The target is an RNA polymerase sigma-70 region 4 domain-containing protein from Candidatus Blackburnbacteria.

Target sequence: MNQVDLAALTIYHDLITTLRERGYTEAESAEIFANLTAQAEMEVVEELISKLTDEQLAKLRDLPENATGEEIASHMGIDGEEVDSVRAQKVTQLLSELAPVIDAGDDQTV

Starting nanobody, numbered sequentially along the chain: QVQLVETGGGLVQPGGSLRLSCTASGFTVSTNTMTWYRQAPGKQRELVAVIARSTGITNYTDSVRGRFTISRDNTKNMVYLQMNSLKPEDTAVYYCNVLGRNSWGQGTQVTVSS

Backbone model:
């Protein structure tokens, strides 16, 4: 298990357990994690675009506005390993940020 | 100003045990996911153990699973690493940290040698 997977998996298990303790259904939890996944992909796209030269940016006009990180990377010849690494970092960061938000909404008296 | 102070390292024979302690100040251990990392000479720092902030779920890198135990004492604001069945390959400087933080204390040296 690599270092990013170890951290991300641990935070994910903590969050899913916390959501169940707070009475969230599986469907509600799935929606929360779907939203996190969508946010992570947008941040991957932003990170990849931030690394592009002006010449590379000009080439992106051939892609739709909602292109995925994989589509952008493929179009620009960016290493898939780099895309995977950026995605793992964004997922870990967003999972880390979600935990305090869930905690802040809790009812300590129950 | 976040500070983490690692103690409890030392020289130990293979098969021995050590308990590392991490004293935290400037933040609360119980509201953060806490980690132990180690760095052997000439190698990159690696994550060893994690304890999750909310439920206290733990996880470990494969090379230490079943031998090392991370725990926390929220009343003392401390984190521990119990290290059993120590092997020469466990020789490293050990660091405690908050997950995602890229600032490091002095660490504590663990040396496993005959």
């Amino acid at each position: 298990m690599n270092q990013v997977d170890l951290a991300a998996l641990t935070i994910y298990h903590d969050l899913i357990t916390t959501l169940r303790e707070r009475g969230y259904t599986e469907a509600e939890s799935a929606e929360i994690f779907a939203n996190l996944t969508a946010q992570a992909e947008m941040e991957v796209v932003e990170e990849l675009i931030s690394k592009l030269t002006d010449e590379q940016l000009a080439k992106l006009r051939d892609l739709p506005e909602n292109a995925t990180g994989e589509e952008i990377a493929s179009h620009m010849g960016i290493d898939g390993e780099e895309v995977d690494s950026v995605r793992a970092q964004k997922v870990t960061q967003l999972l880390s940020e979600l935990a305090p938000v869930i905690d802040a909404g809790d009812d300590q008296t129950v | 100003q976040v500070q983490l102070v690692e103690t409890g390292g030392g020289l130990v024979q293979p098969g021995g045990s050590l308990r590392l302690s991490c004293t935290a100040s400037g933040f609360t251990v119980s509201t953060n996911t806490m980690t132990w990392y180690r760095q052997a000479p000439g190698k990159q720092r690696e994550l060893v153990a994690v304890i999750a902030r909310s439920t206290g779920i733990t996880n470990y890198t494969d090379s230490v699973r079943g031998r090392f135990t991370i725990s926390r004492d929220n009343t003392k604001n401390m984190v521990y690493l119990q290290m059993n069945s120590l092997k020469p390959e466990d020789t490293a400087v050990y660091y405690c940290n908050v997950l995602g933080r890229n600032s490091w204390g002095q660490g504590t040296q663990v040396t496993v040698s005959s």

All structures and outcomes described here are computed predictions, and none has been measured.

The first variant changes the binder's Ser54 to Asn and Ile57 to Val, both in CDR2. Ser54 hydrogen-bonds to the target's Asp14 and Asp103, while Ile57 rests against its His13. The pair comes out behind the starting design in the prediction. No reliable binding pose emerges, and neither mutation can be blamed alone.

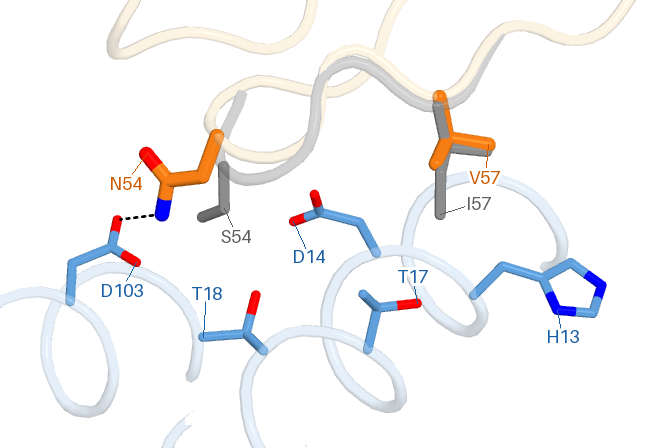
Ser54 to Asn and Ile57 to Val, with old side chains gray, new ones orange, and target residues including His13, Asp14 and Asp103 blue. In every panel, a dashed line is a polar contact in that particular model; the description keeps to bonds found in a majority of the models.

Val50 to Trp enlarges a CDR2 residue that touches target Leu6 and Thr10. This variant comes out far behind, with no dependable pose. The indole is probably too bulky to fit against the target helix.

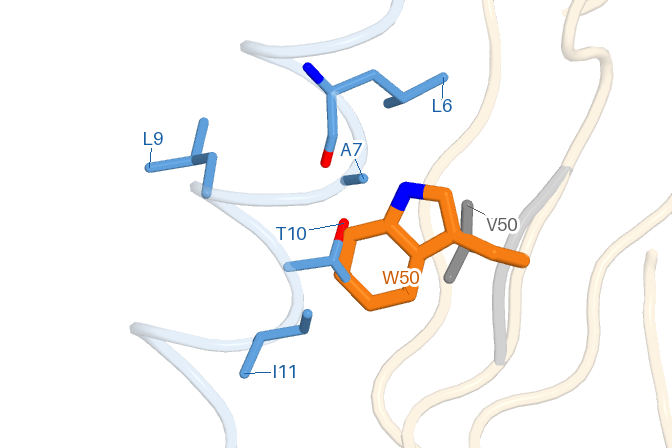
Val50 to Trp, laid onto the parent's pose, near target Leu6, Ala7 and Thr10.

Arg53 to Lys alters a CDR2 residue that contacts target Ala99 and Pro100, hydrogen-bonds to the Ala99 backbone and forms a salt bridge with Asp103. The prediction puts it behind the parent and leaves its placement uncertain. Positive charge alone apparently cannot reproduce arginine's contacts.

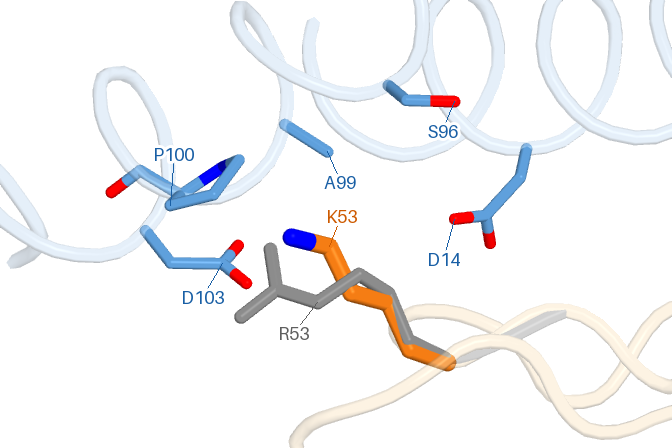
Arg53 to Lys, laid onto the parent's pose, near target Ala99, Pro100 and Asp103.

Ser54 to Asn is next paired with Asn59 to Glu. Asn59, also in CDR2, lies against target Leu6 and hydrogen-bonds to Thr10. The variant comes out behind and has no well-defined pose. A charge beside Leu6 may be unfavorable, although the two mutations cannot be separated.

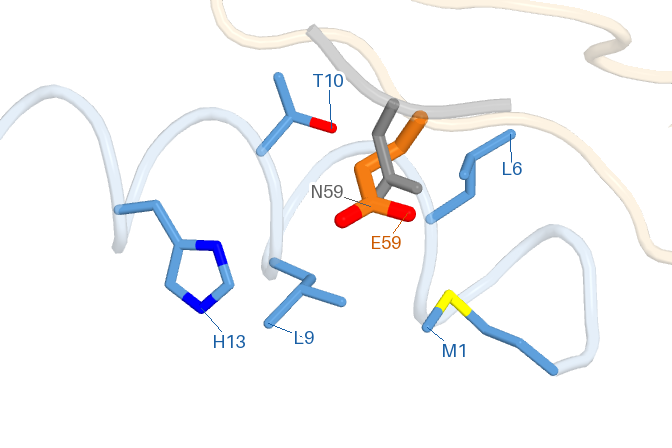
Asn59 to Glu, with target Leu6, Thr10 and His13.

Ser54 to Gly removes the hydroxyl that bonds to target Asp14 and Asp103. The result is about level with the parent, which is kept. Gly54 makes no consistent contact, while binder Arg53 leaves target Pro100 and gains a salt bridge to Asp14, perhaps offsetting the loss.

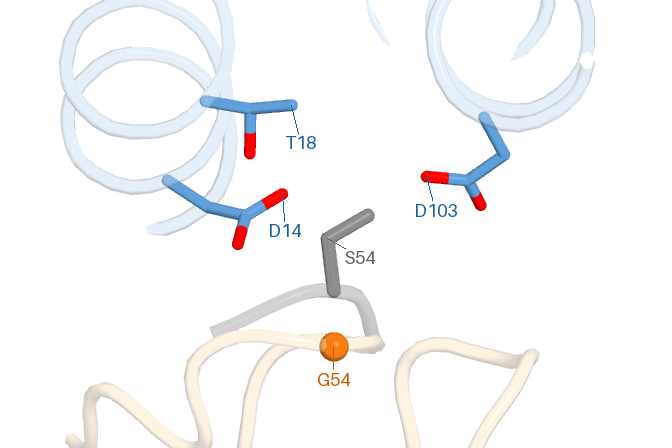
Ser54 to Gly, with target Asp14, Thr18 and Asp103.

Ser54 to Phe exchanges the same hydroxyl for an aromatic ring. It comes out ahead in the prediction and becomes the parent. Phe54 keeps the backbone hydrogen bond to target Asp14 and packs against Asp14, Thr18, Ala99 and Ile102. Binder Arg53 loses its salt bridge to Asp103, but binder Leu99 gains contacts with target Ala88 and Thr92. Filling the space between two target helices seems to outweigh the lost polar bonds.

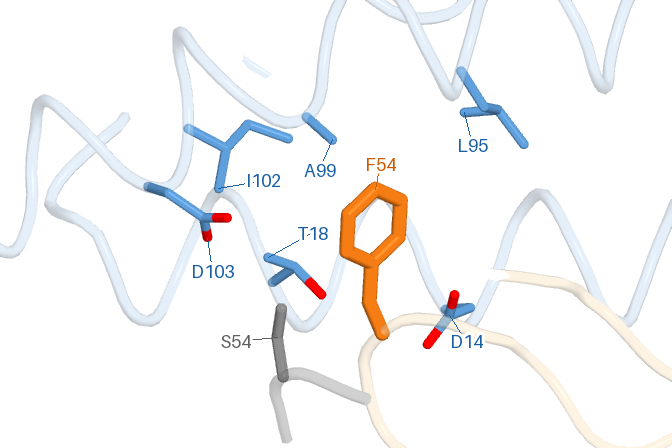
Ser54 to Phe, with target Asp14, Thr18, Ala99 and Ile102.

Phe54 to Thr puts a small, branched residue where the ring spans those helices. The variant falls far behind, and no pose is assigned with confidence. Threonine is presumably too short to replace the ring's packing.

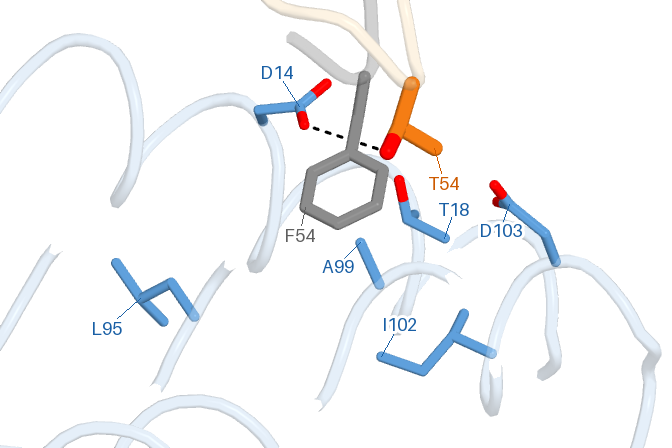
Phe54 to Thr, with target Thr18, Ala99 and Ile102.

Thr55 to Tyr in CDR2 is combined with Leu99 to Met in CDR3. Thr55 hydrogen-bonds to target Asp14 and touches Thr17, while Leu99 contacts Ala7, Ile11, Ala88 and Thr92. Together they come out behind. The binder is modelled in a different pose, with Tyr55 on target Asn35 and Gln39 and Met99 on Pro100, suggesting that one or both mutations disturb the original fit.

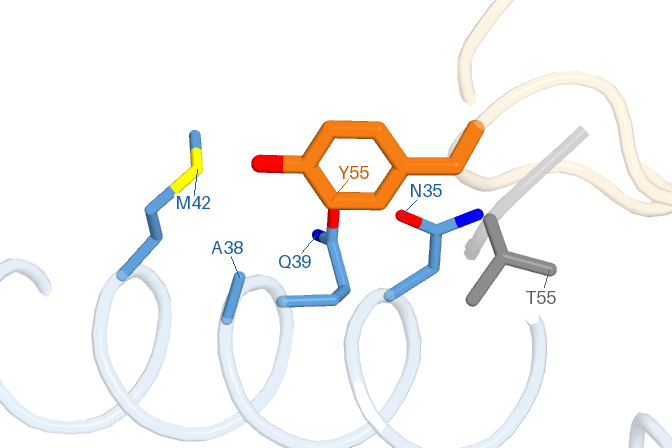
Thr55 to Tyr, with the parent laid onto the variant's pose, near target Asn35 and Gln39.

Asn59 to Asp turns the amide lying against target Leu6 and Thr10 into a carboxylate. In the prediction it comes out far behind, without a credible pose. Since the shape hardly changes, the likely cause is the added charge or the lost hydrogen-bond donor.

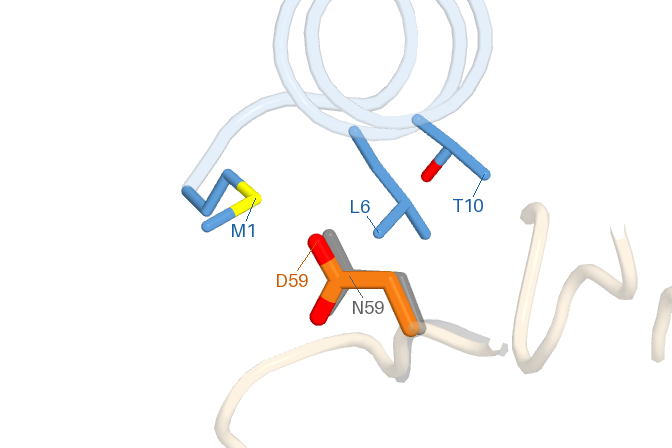
Asn59 to Asp, with target Met1, Leu6 and Thr10.

Arg53 to Glu reverses the charge of a residue that, in this parent, hydrogen-bonds to target Ser96. The variant lands far behind and cannot be placed reliably. Repulsion from the target's nearby Asp14 and Asp103 is a plausible reason.

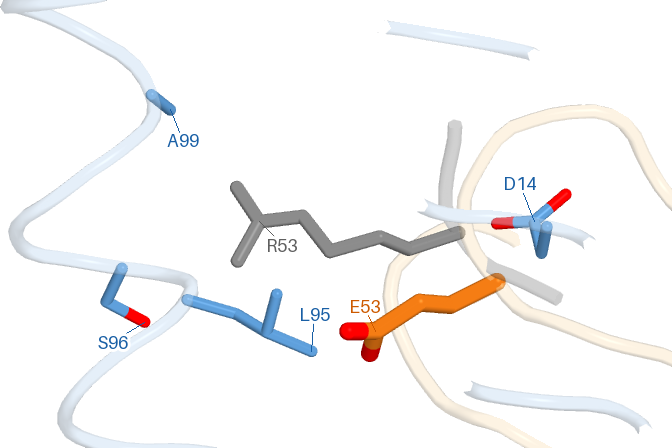
Arg53 to Glu, with target Asp14, Leu95 and Ser96.

Ile57 to Thr makes the side chain on target His13 smaller and more polar. It comes out behind the parent. Thr57 only grazes Thr10 and His13, and binder Leu99 loses target Ala88 and Thr92, although Arg53 recovers its salt bridge. The larger hydrophobic residue probably helps to seat the binder.

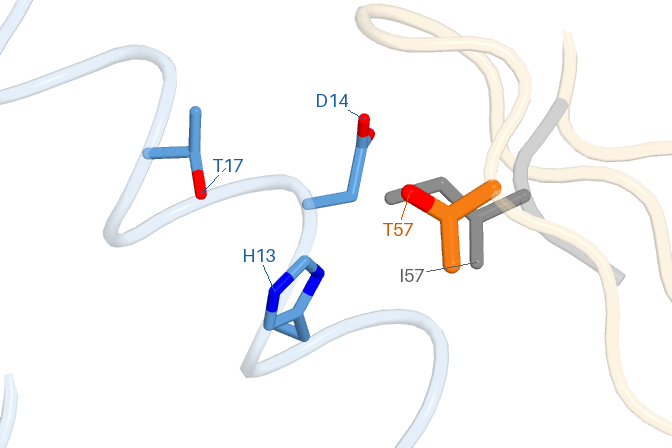
Ile57 to Thr, with target His13, Asp14 and Thr17.

Arg53 to Asp replaces the partner of target Ser96 with a short acidic residue. The prediction places it far behind, with no settled pose. As with glutamate, negative charge seems poorly tolerated beside this acidic surface.

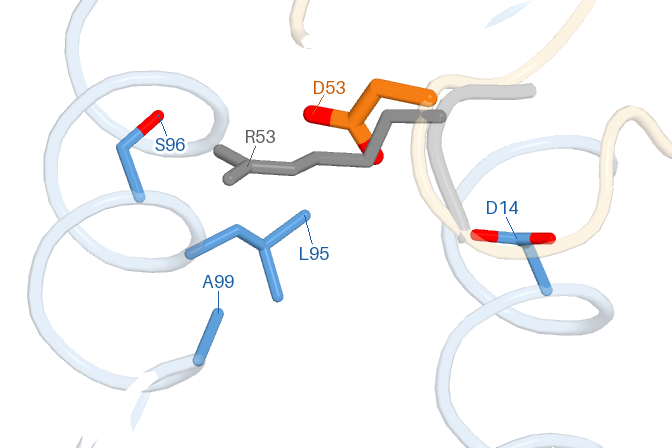
Arg53 to Asp, with target Asp14, Ser96 and Ala99.

Leu99 to Tyr changes the CDR3 residue that packs against target Ala7, Ile11 and Ala88 and makes a backbone hydrogen bond to Thr92. This variant comes out ahead and is carried forward. Tyr99 has the same partners, and binder Asp62 loses a hydrogen bond to the backbone of target Met1, so the contacts do not explain the gain.

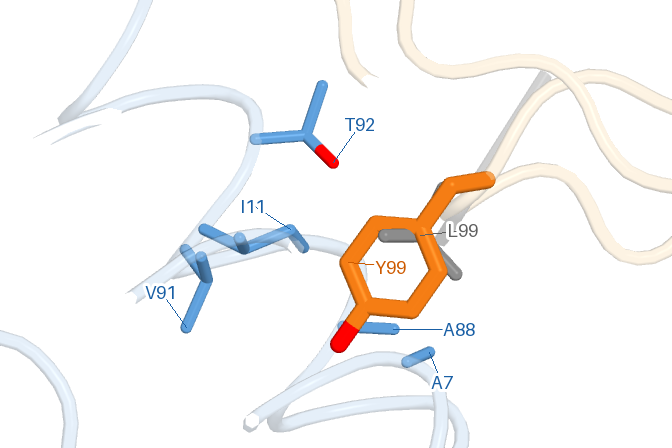
Leu99 to Tyr, with target Ala7, Ile11, Ala88 and Thr92.

Thr33 to Pro in CDR1 is made together with Thr55 to Asn. Thr33 touches target Ile11, while Thr55 bonds to Asp14 and rests on Thr17. The pair comes out ahead in the prediction, and both mutations are kept. Pro33 stays on Ile11, and Asn55 retains the backbone bond to Asp14 while its side chain reaches Glu21. Among other shifts, binder Arg53 trades Ser96 for the Asp103 salt bridge, and Phe54 gains target Leu15. Either the new hydrogen bond or a stiffer CDR1 could contribute.

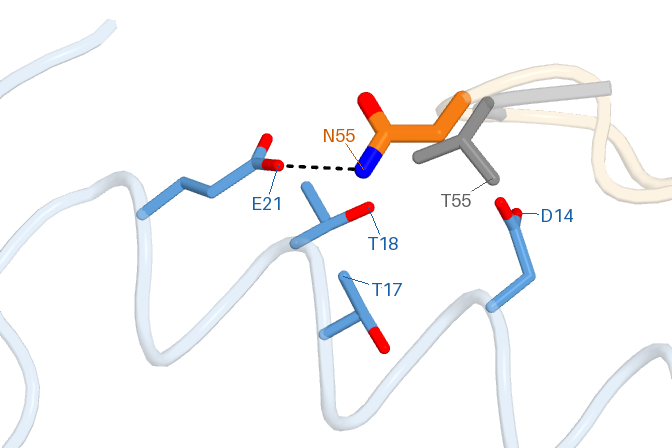
Thr55 to Asn, with target Asp14, Thr17, Thr18 and Glu21.

Phe54 to Ile substitutes a branched aliphatic chain for the ring contacting target Leu15, Thr18, Ala99 and Ile102. It comes out far behind. Ile54 keeps the backbone bond to Asp14 but packs only against Thr18 and Ile102, and binder Asn55 loses Glu21. The site appears to need a ring's reach as well as hydrophobicity.

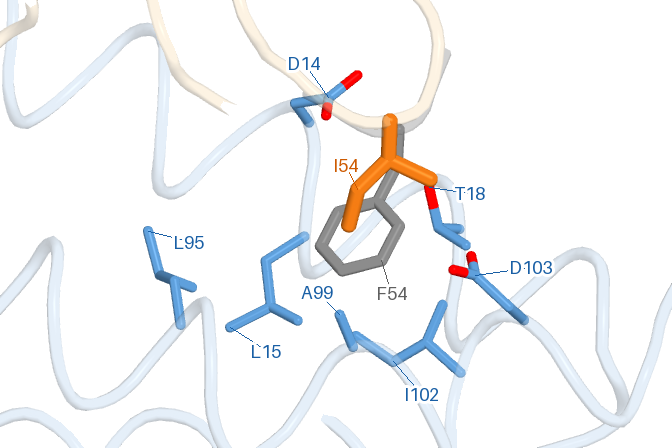
Phe54 to Ile, with target Leu15, Thr18, Ala99 and Ile102.

Arg53 to Leu is paired with Phe54 to Tyr. Arg53 now touches target Ala99 and pairs with Asp103, while Phe54 lies between the helices. The variant comes out ahead and replaces the parent. Leu53 gives up the salt bridge and rests on target Leu95. Tyr54 keeps the ring's contacts, adds packing against Asp14 and Leu95, and hydrogen-bonds to the Leu95 backbone. In CDR1, Thr31 and Asn32 gain bonds to target Ser96, and Pro33 reaches Thr92. Closer engagement of this helix may explain the gain, though neither mutation is tested alone.

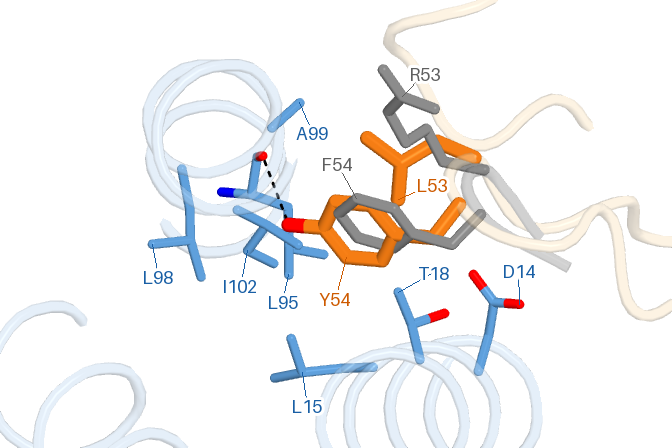
Arg53 to Leu and Phe54 to Tyr, with target Asp14, Leu15, Leu95, Ala99 and Ile102.

This variant is the best design overall, carrying Pro33, Leu53, Tyr54, Asn55 and Tyr99. It comes out far ahead of the starting nanobody in the prediction, although its interface is modelled with only moderate confidence.

Final sequence: QVQLVETGGGLVQPGGSLRLSCTASGFTVSTNPMTWYRQAPGKQRELVAVIALYNGITNYTDSVRGRFTISRDNTKNMVYLQMNSLKPEDTAVYYCNVYGRNSWGQGTQVTVSS

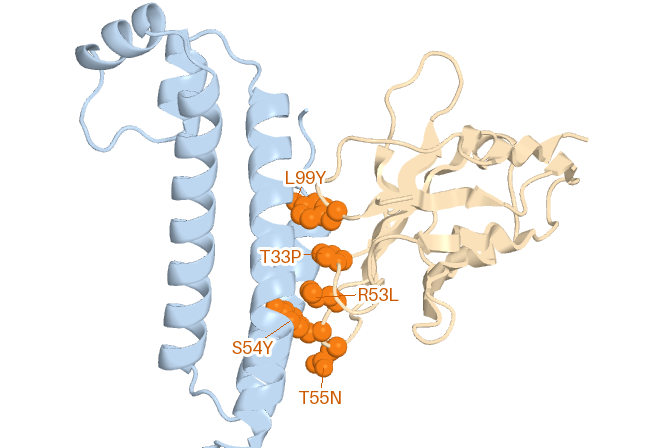
The final complex, with the target pale blue, the binder pale orange, and side chains that differ from the start shown as orange spheres.

Against this target, the predictions favor a binder that spans the helix bearing Asp14 and the helix bearing Leu95. The clearest preference is for an aromatic ring at binder position 54, anchored by a backbone hydrogen bond to target Asp14. Tyrosine is favored at binder position 99, over the patch formed by target Ala7, Ile11 and Ala88. Along the Asp14 helix, the binder does best with a compact Val50, a hydrophobic Ile57 and a neutral Asn59. Its Pro33, Leu53 and Asn55 suit the modelled interface, but are supported only by paired mutations.

The predictions disfavor acidic residues at binder positions 53 and 59, lysine at 53, tryptophan at 50, threonine at 57, and replacement of the ring at 54 by threonine or isoleucine.